Engineer: The binder covers a mostly helical surface of a DUF3303 domain-containing protein from Chromatiales.

The target sequence is: MKYLITISSRIGTEVPKPNDPPKLFAAVQAWNQLGLDEGRFDCVYGFSAGRGGVSIVNADSHEDLMRILRSSPMYHFANYDIQSLCDINTFWDIHLEAIS

The starting nanobody, numbered sequentially along its chain, is: EVKLVESGGGLVQPGGSLRLSCAASGSTFPLVVMGWYRQTPGKQRDLVADIYLEVLENYGDSVKGRFTISRDNTKNTVYLQMNSLKPEDTAVYYCYGYDSYDRDYWGQGTQVTVSS

Structure prediction before any mutation:
């Protein structure tokens, strides 16, 4: 199953702040690359204006998705907006069937 | 299935050094966290050190400055260099692993004994 994950950073809104931001950000970068390499993420992009990003995550269940997100070094510093995705061709097949 | 295999334990005199190794098998990708816990009889396991991928290291207060954790993700292996060993470091040392799905893994443990 595919999920659109929109991530917004809470850094700068929470106290206490991360202990070592450069190392934290490097760990997030490495975690993202690991997910891309494993096929766990289809894509990962940051917002050009900062403070967040977006990814498409492959998970076998909502519970697996929860576990994947918890493994991120950013988990305690982020809010997640989660949207389930379906195949776009199947989406149109179903809608076309419904109006025939 | 992930398996953790420790090596490098043994008997050493106070002030001596040991290097522990732990290799993870059964995973095609690096574990997210690898590390070491230790346990003495009748007590719970205490964190000695862990490392997030190759970047973020954490140490227990009693070992800071004496122990160094490192890992080689190409070999899926974590190392613990233990210097200036004290009798208080005597324990069973367990390899710890954590994957991208929030699952924990434990080795069988290796005995470290610091005694004159």
């Amino acid at each position: 199953m595919k999920y659109l994950i929109t991530i917004s950073s809470r850094i700068g809104t929470e106290v206490p702040k991360p202990n070592d931001p450069p190392k934290l950000f490097a760990a997030v970068q490495a975690w993202n690359q690991l997910g891309l390499d494993e096929g766990r993420f289809d894509c990962v992009y940051g917002f050009s204006a900062g403070r967040g990003g977006v990814s498409i995550v492959n998970a076998d269940s909502h519970e697996d998705l929860m576990r994947i997100l918890r493994s991120s070094p950013m988990y305690h510093f982020a809010n997640y907006d989660i949207q389930s995705l379906c195949d776009i061709n199947t989406f149109w097949d179903i809608h076309l069937e419904a109006i025939s | 299935e992930v398996k953790l295999v420790e090596s490098g334990g043994g008997l050493v005199q106070p002030g001596g050094s040991l290097r522990l190794s732990c290799a993870a098998s059964g995973s095609t990708f690096p574990l997210v966290v690898m590390g070491w816990y230790r346990q003495t009889p009748g007590k719970q396991r205490d964190l000695v050190a862990d490392i997030y991928l190759e970047v973020l290291e954490n140490y227990g207060d009693s070992v800071k400055g004496r122990f160094t954790i490192s890992r080689d993700n190409t070999k899926n292996t974590v190392y613990l260099q233990m210097n200036s060993l004290k009798p208080e470091d005597t324990a069973v040392y367990y390899c710890y692993g954590y994957d991208s799905y929030d699952r924990d893994y434990w080795g069988q443990g290796t005995q470290v004994t610091v005694s004159s």

What does that surface offer?

Analyst: One target helix presents K23, A26, A27, A30, W31 and L34, a largely nonpolar strip with E38 at its end. Nearby lie the target's R40 and a stretch from D64 to P73 that includes R67 and R70. The binder's CDR1 and CDR2 cover the strip, and CDR3 faces the arginines. All structures and outcomes here are computed, with each substitution judged by how a structure predictor rates the interface, and nothing is measured.

Engineer: What does Y52W in CDR2 do?

Analyst: It scores below the starting design. The binder's Y52 rests against target A27, W31 and P73 and hydrogen-bonds to the backbone of S71. Tryptophan is bulkier and lacks the hydroxyl, which may matter, but the variant has no reliable placement to inspect.

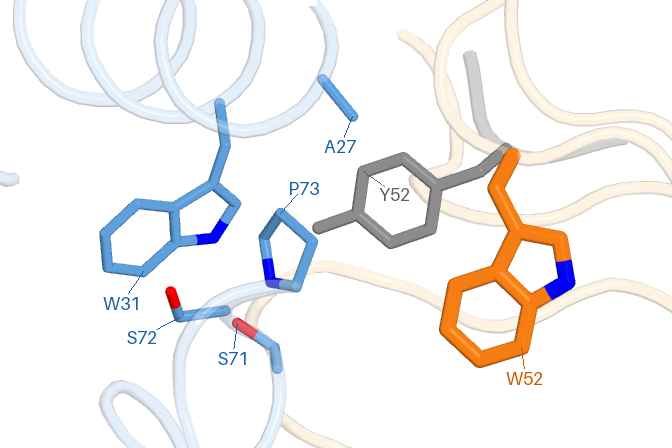
Y52W laid onto the earlier pose near target A27, W31, S71 and P73, with the old side chain gray, the new one orange and target residues blue. These views use one predicted model apiece and draw its polar contacts as dashes; some don't hold up in repeat predictions, and the text doesn't count them.

Engineer: And Y52W together with F29Y in CDR1?

Analyst: The calculation disfavors that pair too. Binder F29 lies against target L34, D37 and E38, and tyrosine adds a hydroxyl to that ring. The position of the binder is again uncertain, so I can say only that F29Y does not rescue Y52W here.

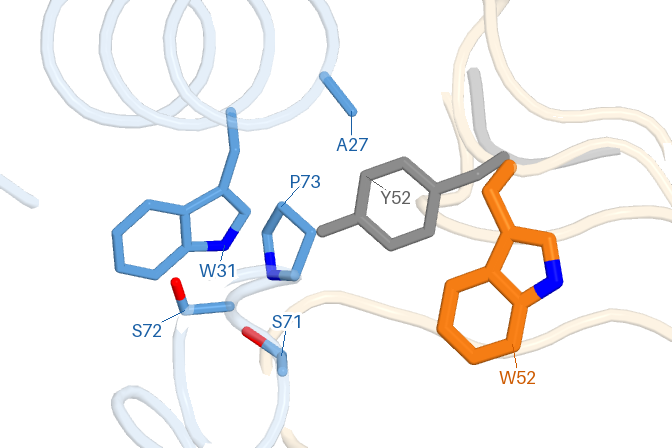
Y52W from this variant, laid onto the earlier pose beside target A27, W31, S71 and P73.

Engineer: What about Y52W with Y98L and D102G in CDR3?

Analyst: That combination is favored over the start and becomes the current lead. Binder W52 sits against target S72 and P73, without the tyrosine's hydrogen bond. L98 keeps the contact with target S71, while G102 gives up the aspartate's salt bridge to target R70 and only grazes R67 and S71. Elsewhere, binder V32 reaches target W31, binder L56 reaches L24, and binder S100 hydrogen-bonds to E38.

Since Y52W alone is disfavored, its effect appears to depend on its neighbors. Smaller CDR3 side chains may let the binder settle differently, though their contributions cannot be separated.

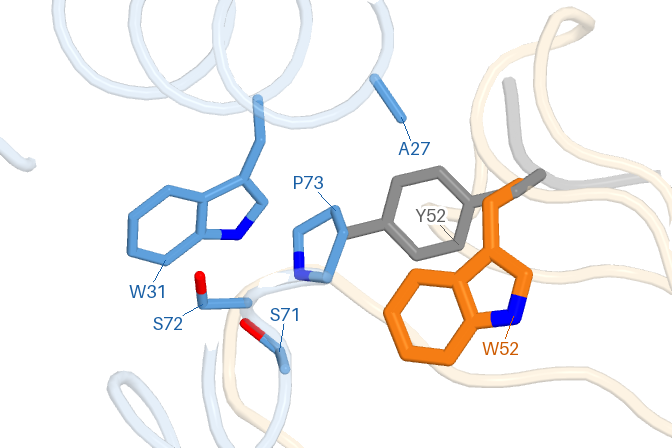
Y52W with target A27, W31, S71, S72 and P73.

Engineer: On that lead, how does D104Q in CDR3 fare?

Analyst: It scores about level, so the lead keeps D104. Neither aspartate nor glutamine holds a steady contact with the target here, which fits the indifference to losing the charge.

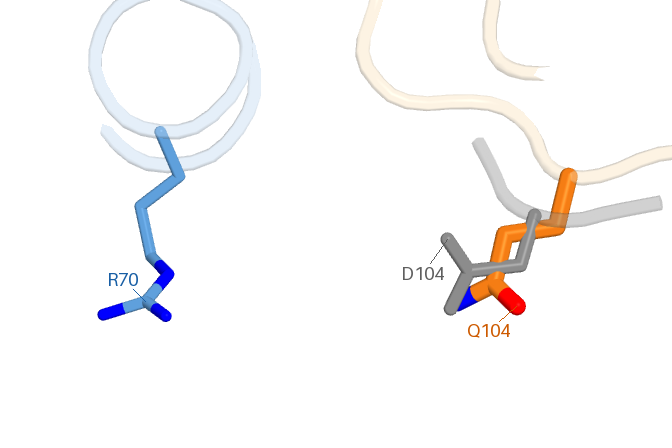
D104Q shown with target R70.

Engineer: What happens with F29R, L56N and S100W, spread over the three loops?

Analyst: They are expected to hurt greatly. In the current lead, binder F29 touches target L34 and E38, and binder L56 lies against K23 and L24. Binder S100 hydrogen-bonds to target E38 and, through its backbone, to R40 and S71. The substitutions make hydrophobic contacts polar and put a large ring at a small hydrogen-bonding site. Any could be responsible, and no dependable pose emerges to distinguish them.

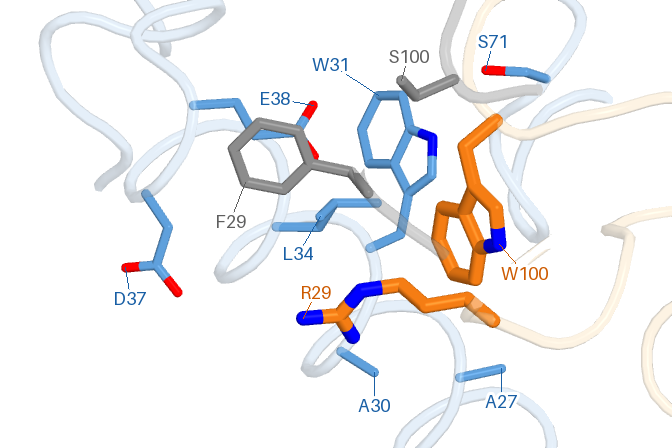
S100W and F29R among target residues including W31, L34, D37, E38 and S71.

Engineer: And L56H in CDR2 with Y101S in CDR3?

Analyst: This variant falls far below the current lead. Histidine replaces the binder leucine that meets target K23 and L24, and serine removes the ring that covers target I68. Lost hydrophobic surface is a plausible cause, but the model cannot place this binder with confidence.

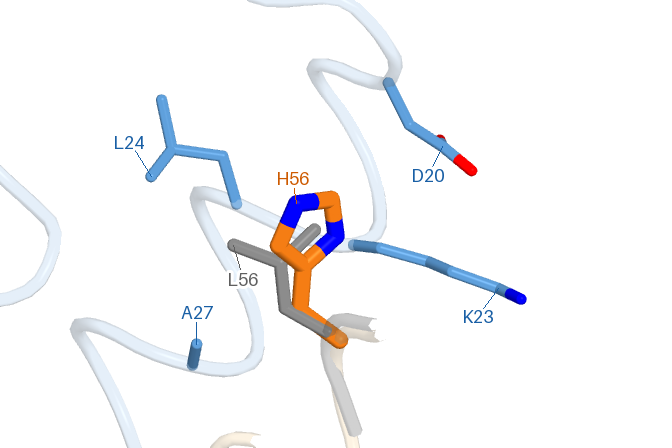
L56H laid onto the earlier pose near target D20, K23, L24 and A27.

Engineer: What comes of F29Y with R103Y in CDR3?

Analyst: The calculation strongly favors it, and both substitutions enter the current lead. Binder R103 has no stable target contact, whereas Y103 lies against target R67 and hydrogen-bonds to D64. The backbone of binder G102 also bonds to R67. In CDR1, Y29 leaves target L34 and E38, and binder P30 takes up those contacts, while binder V32 loses target W31.

Replacing a positive charge near the target's arginines with a ring that can lie along one makes chemical sense. That is an inference, though, since CDR1 rearranges in the same variant.

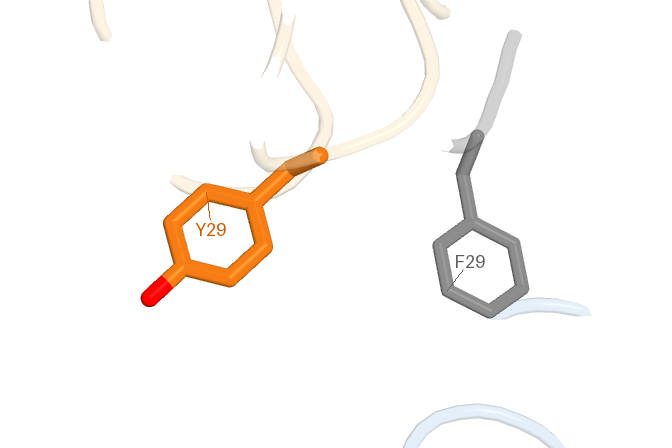
F29Y with the old binder laid onto the new pose, where no target residue is close enough to be drawn.

Engineer: How do L98F and Y101R in CDR3 compare?

Analyst: They score below the current lead. Binder F98 adds target R70 to the leucine's contact with S71. Binder R101 forms salt bridges with target D60 and D64, but abandons the tyrosine's contacts with R40 and I68. The hydrogen bonds from binder S100 to target R40 and from binder Y103 to target D64 disappear. The new charge pairs apparently fail to repay what is displaced.

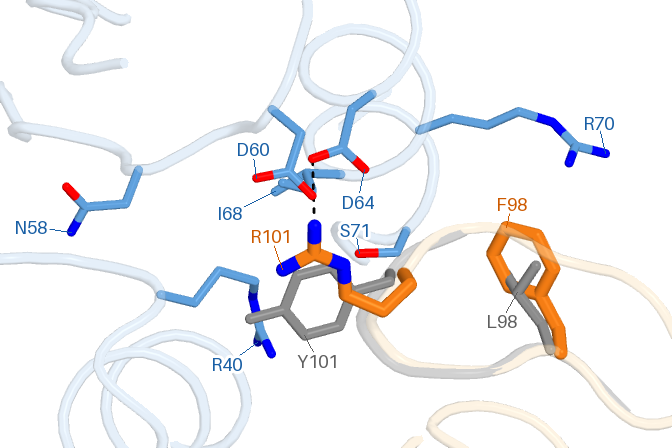
Y101R and L98F with target residues including R40, D60, D64, I68, R70 and S71.

Engineer: What about P30A, L53M and G102L, one in each loop?

Analyst: That set is heavily disfavored, although it gains contacts. Binder A30 keeps target L34 and bonds to E38 through its backbone. M53 extends the leucine's coverage of target A27, A30 and W31 to L34, and binder E57 pairs with target K23. L102 presses against target R67, R70 and S71, but glycine's backbone bond to R67 is gone. Binder L98 also loses target S71, and binder S100 loses its hydrogen bonds to E38 and R40. A side chain at 102 may push CDR3 out of place, though the other substitutions could share the blame.

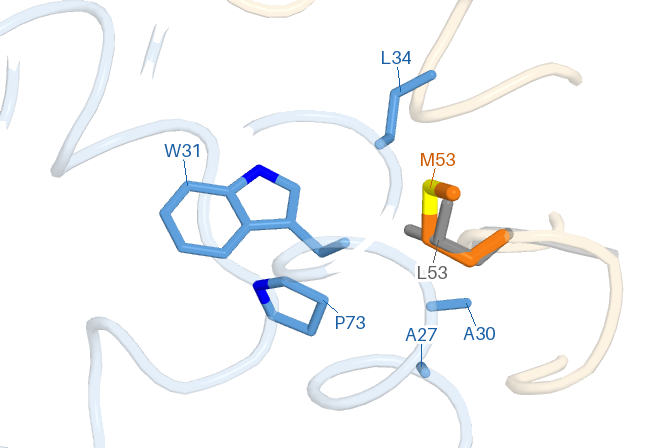
L53M beside target A27, A30, W31, L34 and P73.

Engineer: And S100D with Y103V, both in CDR3?

Analyst: The pair ranks far below the current lead. Binder S100 hydrogen-bonds to target E38, so aspartate there could meet a like charge. Valine at binder position 103 lacks the ring and hydroxyl that engage target R67 and D64. Both explanations are tentative because the predicted placement is unreliable.

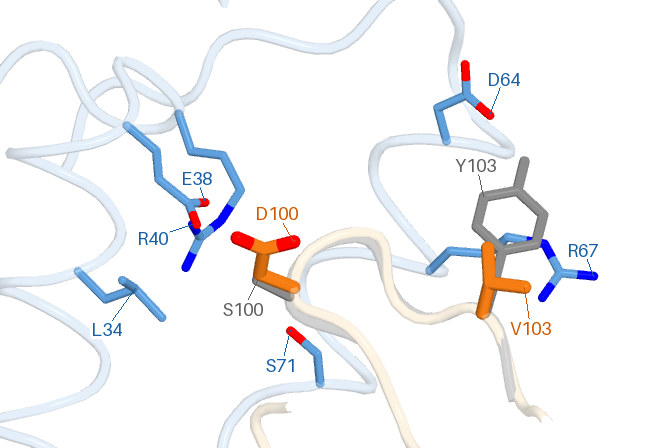
S100D and Y103V laid onto the earlier pose near target E38, R40, D64, R67 and S71.

Engineer: What does V55I in CDR2 do?

Analyst: It is expected to help, and it joins the current lead. Binder V55 touches only target K23, while isoleucine also reaches A26 and A27. Alanines leave room on a helix surface, and the extra carbon probably fills some of it. With no accompanying substitution, the gain belongs to this one.

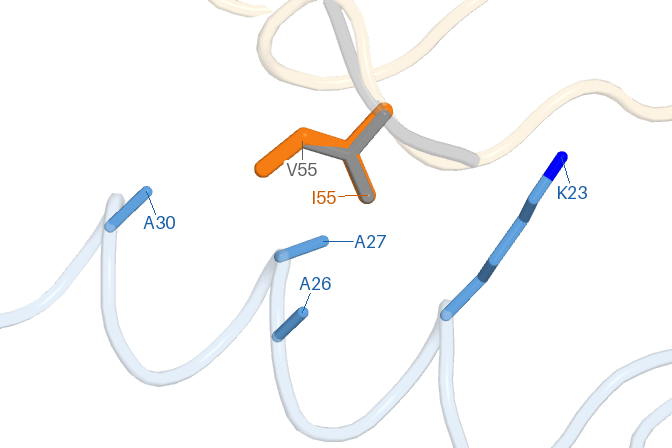
V55I next to target K23, A26, A27 and A30.

Engineer: How about L53K in CDR2 with D99E in CDR3?

Analyst: The calculation disfavors them by a wide margin. Binder L53 nestles among target A27, A30, W31 and P73, while lysine makes no lasting contact. Binder position 99 only brushes target S71 with either acid. Binder W52 loses target S72, and the hydrogen bonds from binder Y96 to target R70 and binder G102 to target R67 go too. A charge at that nonpolar patch is the likelier cause, though it is not isolated.

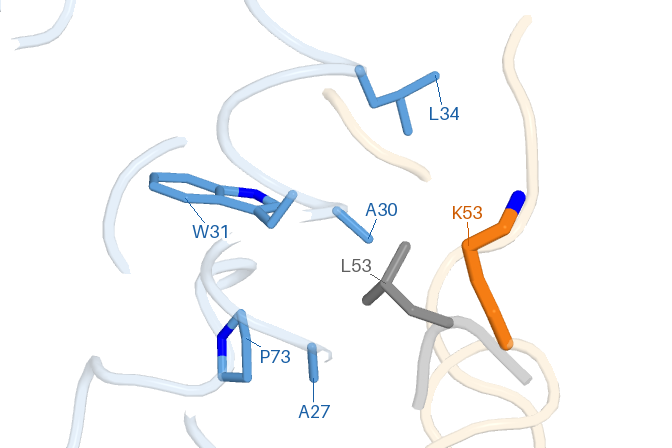
L53K with target A27, A30, W31, L34 and P73.

Engineer: And P30L in CDR1 with W52N in CDR2?

Analyst: Together they are expected to hurt badly. Binder L30 keeps target L34 but loses proline's contact with E38. N52 scarcely reaches target P73, where tryptophan covers both S72 and P73. Binder S100 trades its bond to target E38 for one to R40, binder L53 loses target A27, and binder Y96 loses target R70. Removing a broad ring and a rigid proline may loosen the whole fit.

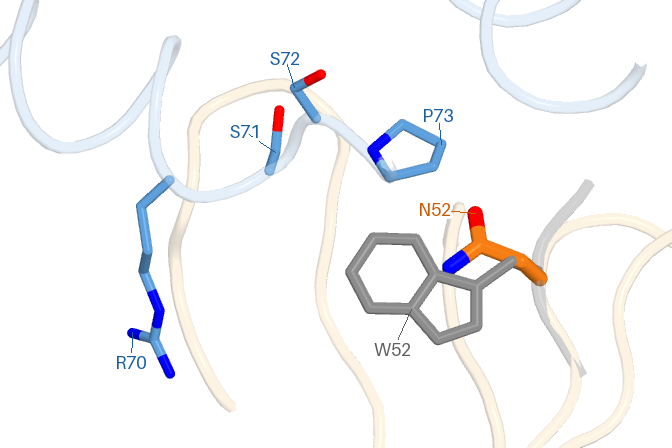
W52N near target R70, S71, S72 and P73.

Engineer: What is the effect of Y103H alone?

Analyst: It scores roughly the same, and Y103 stays. In the current lead, the binder's tyrosine rests on target R67 without a steady bond to D64. Histidine makes only glancing contact with R67, while binder N58 gains a hydrogen bond to target N19. Either that compensates, or close contact at 103 is not essential.

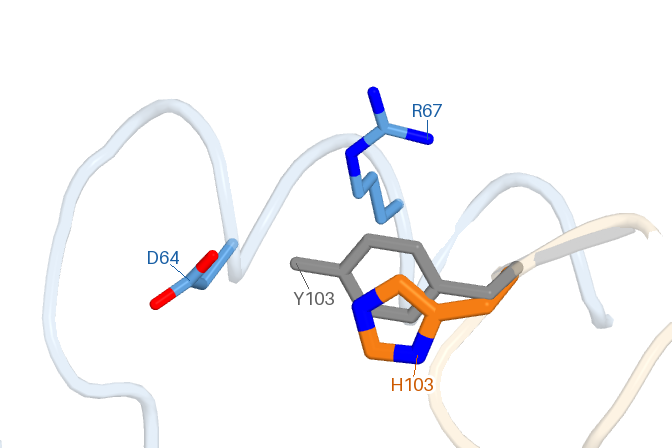
Y103H beside target D64 and R67.

Engineer: What about E57P in CDR2?

Analyst: It is strongly disfavored, and the binder has no trustworthy pose. Binder E57 makes no steady target contact in the current lead, so contacts do not explain this. Proline restricts the backbone and removes an amide hydrogen, which could distort the neighboring stretch carrying I55 and L56.

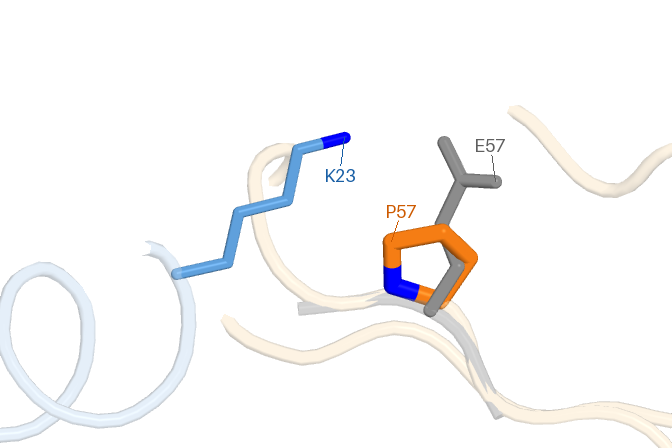
E57P laid onto the earlier pose near target K23.

Engineer: And S100A with Y103S?

Analyst: That variant scores far below the current lead. Binder A100 keeps the backbone bond to target S71 but has no hydroxyl for E38. Binder S103 loses the tyrosine's contact with target R67, and the bonds from binder Y96 to target R70 and binder G102 to target R67 vanish. CDR3 seems to lose its anchoring, through either substitution or both.

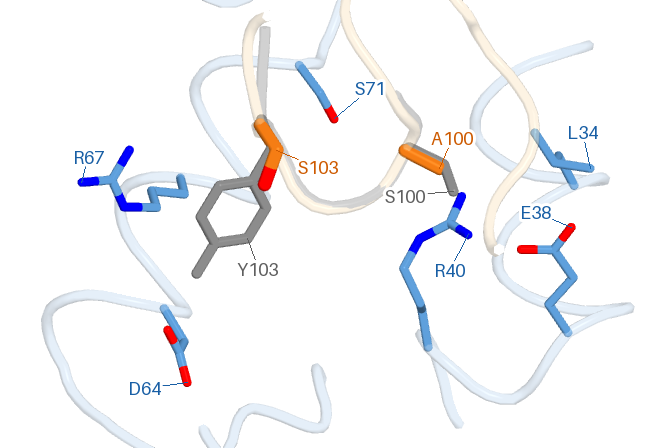
S100A and Y103S with target residues including E38, R40, D64, R67 and S71.

Engineer: Which design comes out best overall?

Analyst: The one carrying F29Y, Y52W, V55I, Y98L, D102G and R103Y. It scores far above the start, with a moderately confident predicted interface. Whether it really binds is unknown.

Its sequence is: EVKLVESGGGLVQPGGSLRLSCAASGSTYPLVVMGWYRQTPGKQRDLVADIWLEILENYGDSVKGRFTISRDNTKNTVYLQMNSLKPEDTAVYYCYGLDSYGYDYWGQGTQVTVSS

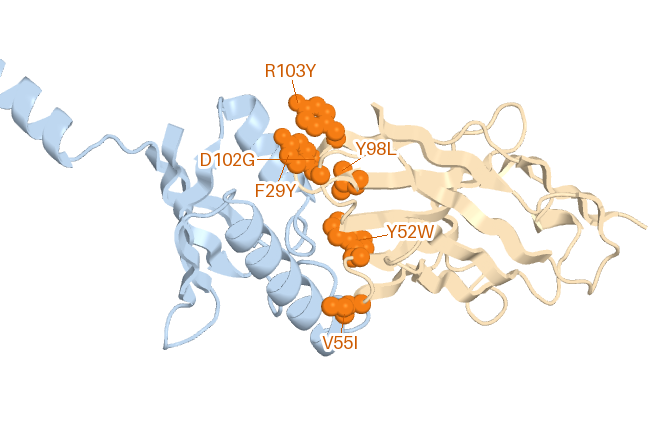
The whole final complex, with the target pale blue, the binder pale orange and side chains that differ from the start as orange spheres.

Engineer: What does this target want from a binder?

Analyst: The predictions favor hydrophobic coverage of the helical strip. Binder P30 meets target L34 and E38, L53 covers A27, A30 and W31, and I55 and L56 cover the end around K23. Binder W52 suits target S72 and P73, though it is favored only alongside the smaller residues at 98 and 102.

In CDR3, they favor a compact leucine at 98, serine at 100 to hydrogen-bond with target E38, and tyrosine at 101 against target R40 and I68. Glycine at 102 offers its backbone to target R67, beside a ring at 103, either tyrosine or histidine. Binder Y96 and D104 engage target R70 in the final model, although D104 is replaceable in an earlier lead.

The calculation argues against proline at binder position 57. It also disfavors variants with polar or charged residues at 53 or 56, a replacement for S100, bulk at 102, or no ring at 52, 101 or 103, but that evidence comes from combined substitutions. Added contacts and salt bridges are not expected to help when they displace this arrangement.